# Substitutions in a nanobody against a Pseudomonadota lysozyme

The surface this nanobody covers on its target, a lysozyme from Pseudomonadota, is mostly helical and comes largely from the two ends of the chain. Leucine, alanine and valine side chains lie there alongside glutamine, glutamate and histidine.

Target sequence: MDWPINQAGVELLKQWEGCRLTAYQDIVGVWTIGWGRTTDVQEGDTCTQEQADEWLREELVGFRDAVLKACTKPPTPNELSALTVFAYNVGVRAMTQSTALRRHNNGDPEGCIEAMKWFNMAGGRVVKGLIARRHAEAVLYQA

Starting nanobody: DVQLQASGGGSVQAGGSLRLSCVASQNISNFWVLGWYRQVPGSQRERVALILVNIEFYAGSVEGRFTISRDNAKNSIYLQMNNLKPEDSAVYYCRADRDKVYWGQGTQVTVSS

Modelled complex:
């Protein structure tokens, strides 16, 4: 399979995203399958691992392209992959408006990863899982 | 707290080999970063090799000569160092990341001409 980000980025994303091959409802009741697909998903739907990965690959193209467009300093493959995984979690708008992106574009990689670590909250509370995720994305960015 | 105990350093002639070991006090299967760094006096610690999840990264100066590995059953991280050069002389530190970054105490590697 031809991924739009490098293998380290794909493996990092899969570490933190769950994959389910039978449709389930998320916390707000939305039918979900695979690595988080919600389009045309109904109760009882199933997929193979290969189909789930292809859906993820297709979705990641859009995220990677948005990150590349926002980067005025050309990212290395590791930087691109880390920023794409970051954007997948926090959203493209949040990433493109972030201090992290501005610092990347100004040639400040240490400042970039520090600003990425500020994204550690859900529902107004610091989440330990997001702290760990940001740290792992920072390691990839500078790897 | 996780304790990391590095060992296996020593003196060797250029072209020789050494295998470093790092034993963790806890199960390492849940760590997402495992690695080896090195430091010469007066310099910052530099990355030699790391495993991020299941992907290995190497410093360019050691690629093809050094191999990082793990053995979850033994809670151990290894660095096989082949074709050693004098510039590889340093204190080598193992690293493991989970809730925070953990460091070993270091093991000296000295490579003579």
């Amino acid at each position: 399979m031809d991924w739009p980000i490098n293998q380290a980025g794909v493996e990092l994303l899969k570490q933190w995203e769950g994959c389910r091959l039978t449709a389930y409802q998320d916390i707000v009741g939305v039918w979900t399958i695979g690595w988080g697909r919600t389009t045309d998903v109904q109760e009882g739907d199933t997929c193979t691992q290969e189909q789930a990965d292809e859906w993820l690959r297709e979705e990641l193209v859009g995220f990677r392209d948005a990150v590349l467009k926002a980067c005025t300093k050309p990212p290395t493959p590791n930087e691109l992959s880390a920023l794409t995984v970051f954007a997948y979690n926090v959203g493209v708008r949040a990433m493109t408006q972030s201090t992290a992106l501005r610092r990347h574009n100004n040639g400040d990689p240490e400042g970039c990863i520090e600003a990425m670590k500020w994204f550690n909250m859900a529902g107004g509370r610091v989440v330990k899982g997001l702290i760990a995720r940001r740290h792992a994305e920072a390691v990839l960015y500078q790897a | 707290d996780v304790q990391l105990q590095a060992s296996g350093g020593g003196s060797v002639q250029a072209g020789g080999s050494l295998r470093l070991s790092c034993v963790a006090s806890q199960n390492i299967s849940n760590f997402w970063v495992l690695g080896w760094y090195r430091q010469v006096p007066g310099s910052q610690r530099e990355r030699v090799a790391l495993i991020l999840v299941n992907i290995e990264f190497y410093a360019g100066s050691v690629e093809g000569r050094f191999t990082i590995s793990r053995d979850n059953a033994k809670n151990s991280i290894y660095l096989q160092m082949n074709n050693l050069k004098p510039e590889d002389s340093a204190v080598y530190y193992c690293r493991a990341d989970r809730d925070k970054v953990y460091w070993g105490q270091g093991t000296q590697v000295t490579v003579s001409s």

Structures and binding effects alike are computed rather than measured, so they could be mistaken. Numbering runs sequentially along each chain, not by an antibody scheme. Each round makes substitutions in the template, meaning the best nanobody so far, and CDR1 to CDR3 are its binding loops.

## Round 1: Leu52Ala and Asp97Glu

This pair is predicted to make the nanobody a far weaker binder. In the template, CDR2 Leu52 rests against target Leu140, and CDR3 Asp97 hydrogen-bonds to target His135. The variant has no reliable bound structure. Either lost hydrophobic bulk or an overlong acid could be responsible.

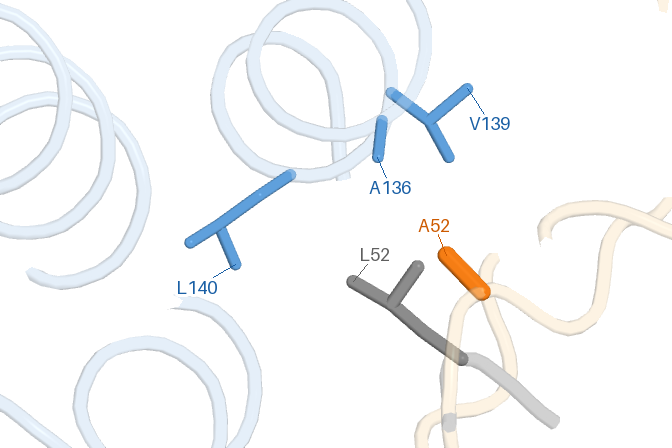
Leu52Ala near target Ala136, Val139 and Leu140, with the old side chain gray, the new one orange and target residues blue. In every panel, a dashed line is a polar contact in that particular model; the text counts only contacts that most of the models share.

## Round 2: Leu34Ala and Lys100Arg

Modelling suggests better binding, and both substitutions enter the template. CDR1 position 34 makes no lasting target contact before or after, while Arg100 in CDR3 gains a glancing touch on target His135. Binder Trp32 and Leu52 pick up target Ala136 and Val139, respectively, so the benefit may come from the loops resettling.

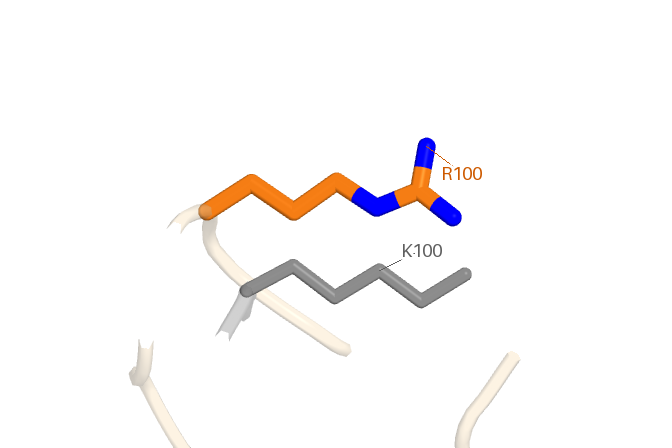
Lys100Arg, with no target residue near enough to draw.

## Round 3: Asn54Gln and Arg98Lys

Predicted affinity falls sharply. In the template, CDR2 Asn54 lies against target Glu11, and CDR3 Arg98 grazes target Ala132 and His135. Both substitutions conserve chemical class, yet the variant cannot be placed with confidence, and their effects cannot be separated.

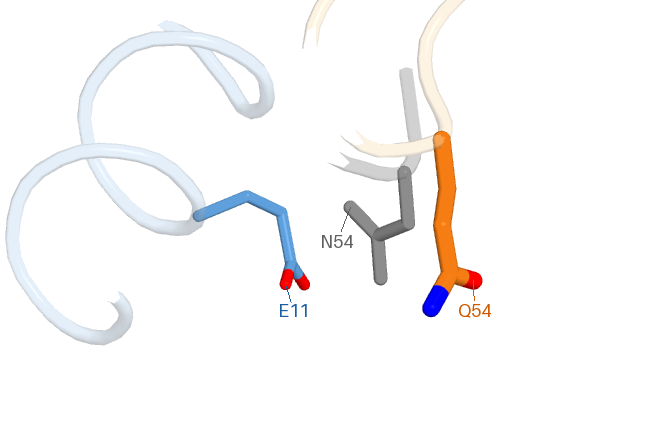
Asn54Gln beside target Glu11.

## Round 4: Asn54Phe

Asn54Phe leaves the modelled nanobody much less sticky toward lysozyme. A small polar residue beside target Glu11 becomes an aromatic ring, and no convincing complex emerges. The ring may be too bulky here, or a poor neighbour for a carboxylate.

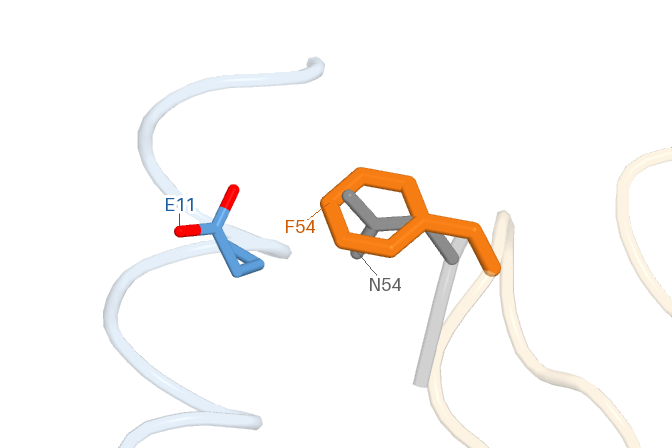
Asn54Phe beside target Glu11.

## Round 5: Ile55Val and Val101Pro

Computed binding improves greatly, and both are carried forward. In CDR2, Val55 touches target Gln7, Ala8 and Glu11 just as isoleucine does, and CDR3 position 101 still only brushes target His135. The binder even loses some packing against target Ala132 and Ala136, so the contacts do not explain the gain. Proline might steady CDR3, but neither substitution is tested alone.

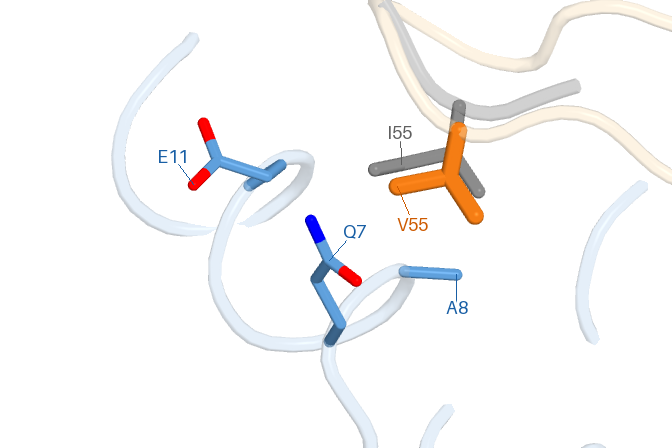
Ile55Val with target Gln7, Ala8 and Glu11.

## Round 6: Val33Met and Asp99Glu

Together these are expected to weaken binding. Val33 in CDR1 sits against target Val139, whereas Met33 holds no steady contact. In CDR3, Asp99 skims target Ile131, Ala132 and His135, and Glu99 skims only Ala132. Binder Arg95 gains a hydrogen bond to target His135, but losing the compact valine's fit may cost more.

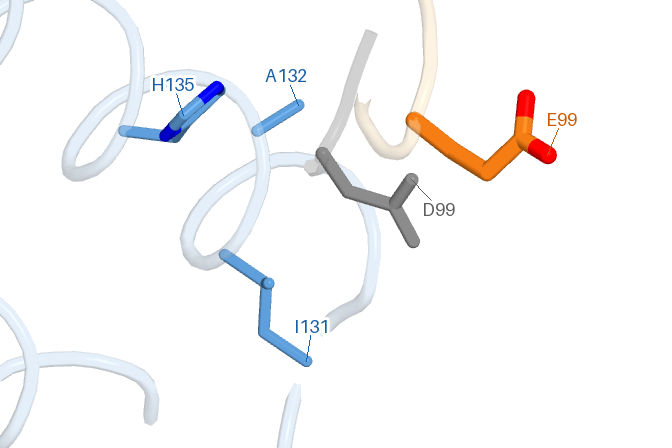
Asp99Glu near target Ile131, Ala132 and His135.

## Round 7: Asp99Val and Arg100Gly

The calculation points to far poorer binding. Val99 turns light touches into packing against target Ile131 and a backbone hydrogen bond to target His135, which binder position 100 still grazes. These contacts do not account for the loss. Removing two charged side chains and adding a flexible glycine may unsettle CDR3.

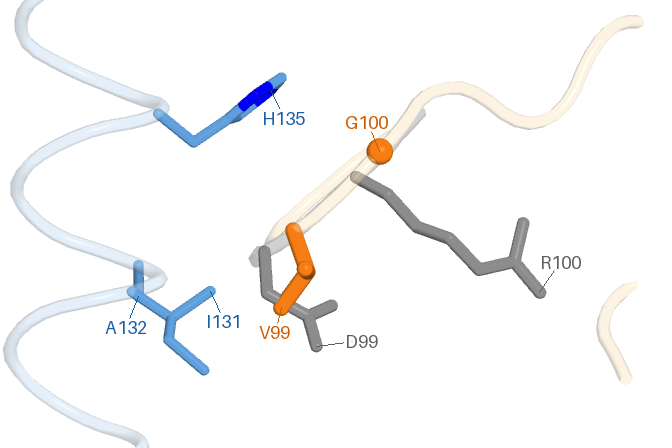
Asp99Val and Arg100Gly with target Ile131, Ala132 and His135.

## Round 8: Leu52Ala and Pro101Lys

The variant's predicted affinity drops steeply. It gives up the leucine that meets target Leu140 and the proline near target His135, and has no dependable binding orientation. Leu52Ala is shared with round 1, which casts suspicion on it, though again it has a companion.

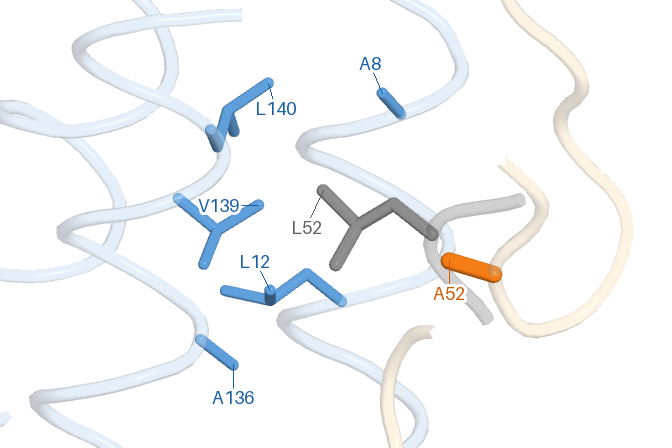
Leu52Ala, laid onto the template's pose, with target Ala8, Leu12, Ala136, Val139 and Leu140.

## Round 9: Trp32Pro

Trp32Pro makes the nanobody stickier in the model and joins the template. In CDR1, tryptophan contacts target Gln15 and Trp16. Proline contacts target Trp16 and Ala136, while binder Val53 takes up target Gln15. A large aromatic seems unnecessary here, and proline's restricted backbone may favor a suitable loop shape.

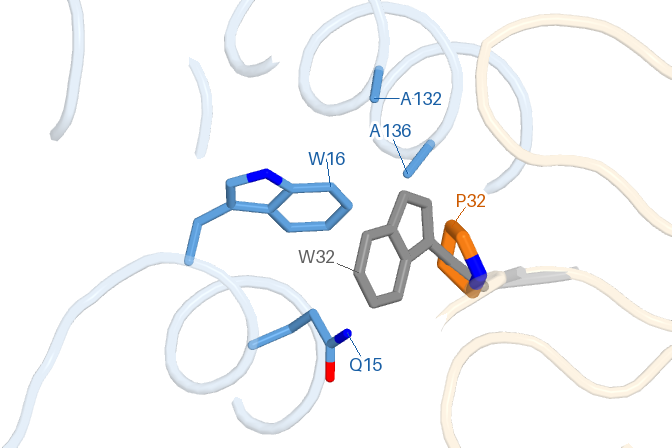
Trp32Pro with target Gln15, Trp16, Ala132 and Ala136.

## Round 10: Leu52Gly

Against the template, predicted binding deteriorates severely. Glycine has no side chain to offer target Leu140, and the bound arrangement becomes uncertain. This lone substitution suggests that position 52 needs hydrophobic bulk, in line with both alanine variants, although extra backbone freedom could also hurt.

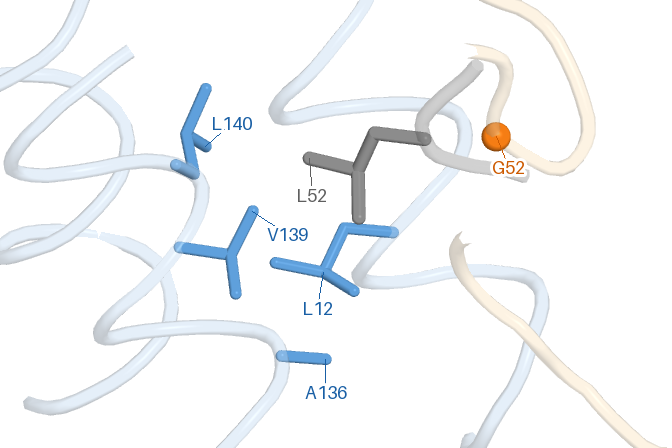
Leu52Gly, laid onto the template's pose, with target Leu12, Ala136, Val139 and Leu140.

## Round 11: Ile28Leu and Leu52Ile

These are predicted to give a more potent binder, and both are kept. CDR1 position 28 has no steady target contact in either form. Ile52 retains target Leu140 and adds target Leu12, bridging the two ends of the lysozyme chain. Binder Val33 gains target Ala136, and binder Pro32 shifts from target Trp16 to Gln15. Isoleucine's branching plausibly fits better, but Leu28 could contribute indirectly.

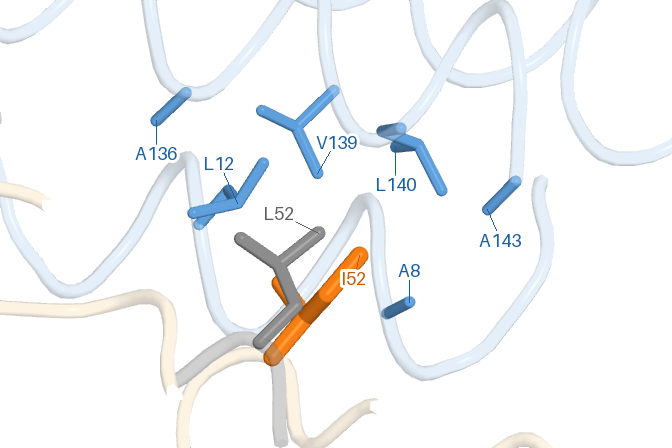
Leu52Ile among target residues including Leu12, Val139 and Leu140.

## Round 12: Arg95Lys

Modelling suggests essentially unchanged binding, so the template keeps Arg95. This CDR3 arginine only brushes target His135 and Val139, and lysine makes no persistent contact. Those light touches appear to matter little.

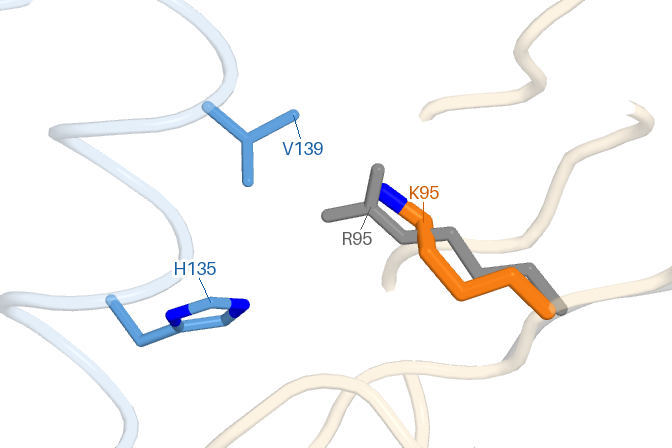
Arg95Lys near target His135 and Val139.

## Round 13: Ile52Tyr and Phe57Leu

Computed affinity decreases greatly. Tyr52 keeps target Leu12 and Leu140, adds target Ala8, Ala136 and Val139, and hydrogen-bonds to the Ala136 backbone. Also in CDR2, Phe57 lies against target Ala8 and Ala143, whereas Leu57 hardly reaches Ala143. Tyrosine may crowd the site, or the phenylalanine ring may be missed. Extra contacts at one position do not guarantee a better interface.

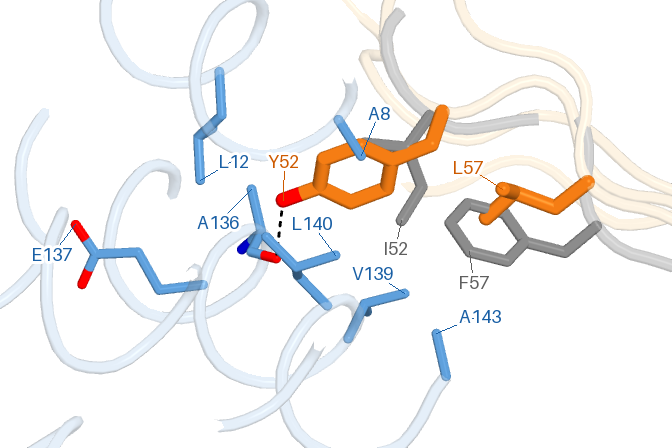
Ile52Tyr and Phe57Leu with target residues including Ala8, Leu12, Ala136, Leu140 and Ala143.

## Round 14: Asp97Thr and Pro101Ile

This pair renders the nanobody far less sticky in the prediction. The template's Asp97 both packs against and hydrogen-bonds to target His135, with binder Pro101 close by. The variant has no trustworthy placement. As in round 1, aspartate's reach and charge may matter, but losing proline could be equally costly.

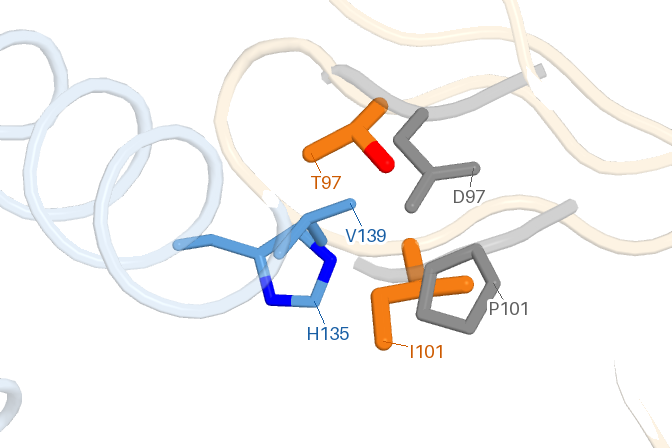
Asp97Thr and Pro101Ile near target His135 and Val139.

## Round 15: Val55Leu and Arg95Thr

Expected binding deteriorates sharply. In the template, Val55 fits against target Gln7 and Ala8, and Arg95 lightly touches target His135 and Val139. The variant yields no reliable complex. Position 55 may prefer the beta-branching of valine and isoleucine, or position 95 may need a long, positive side chain.

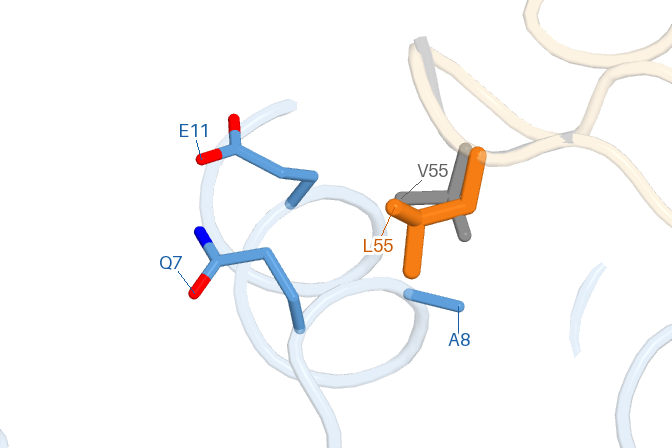
Val55Leu with target Gln7, Ala8 and Glu11.

## Round 16: Asn54Ser

Asn54Ser is predicted to leave the binder about equally potent, and Asn54 stays. Serine replaces packing against target Glu11 with side-chain and backbone hydrogen bonds to it, while binder Val33 loses target Ala136. New hydrogen bonds often gain little because they replace bonds to water, which may apply here.

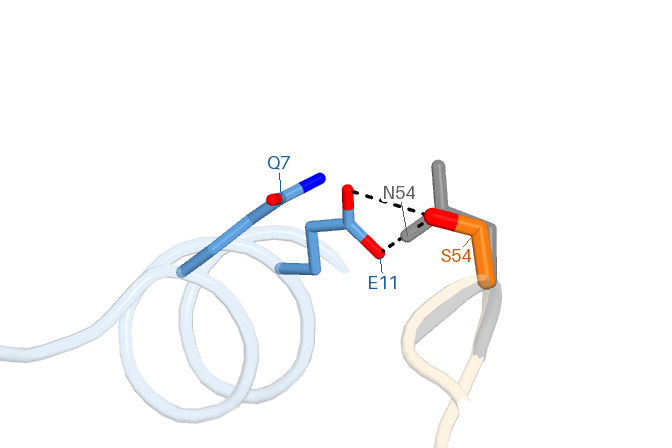
Asn54Ser with target Gln7 and Glu11.

## The resulting design

The best design is the round 11 template, predicted to bind far better than the starting nanobody. It carries Ile28Leu, Trp32Pro, Leu34Ala, Leu52Ile, Ile55Val, Lys100Arg and Val101Pro.

Final sequence: DVQLQASGGGSVQAGGSLRLSCVASQNLSNFPVAGWYRQVPGSQRERVALIIVNVEFYAGSVEGRFTISRDNAKNSIYLQMNNLKPEDSAVYYCRADRDRPYWGQGTQVTVSS

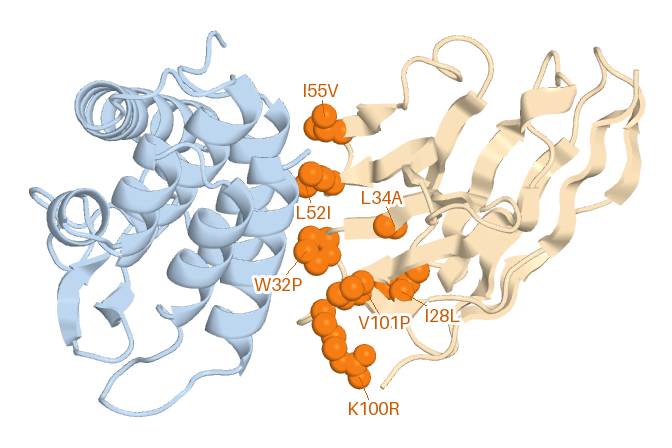
The final complex, with lysozyme pale blue, the nanobody pale orange and side chains that differ from the start as orange spheres.

## What this target wants from a binder

The predictions favor compact hydrophobic side chains against the helices. Binder Ile52 meets target Leu12 and Leu140, Val53 meets target Glu11 and Leu12, Val55 meets target Gln7 and Ala8, and Val33 meets target Ala136 and Val139. The ring of binder Phe57 covers target Ala8 and Ala143.

Hydrogen bonds join binder Asp97 to target His135, the backbone of binder Ser29 to target Gln15, and framework Arg47 to the backbone of target Ala143, though Ser29 and Arg47 are never varied. Beside target Glu11, the predictions favor a small polar residue, asparagine or serine, at binder position 54. They also favor proline at binder position 32 and, less certainly, at 101.

The clearest things to avoid in the binder are glycine at 52 and phenylalanine at 54. On the weaker evidence of paired substitutions, the predictions also disfavor alanine or tyrosine at 52, methionine at 33, leucine at 55 or 57, replacing Asp97, and stripping charged residues from CDR3.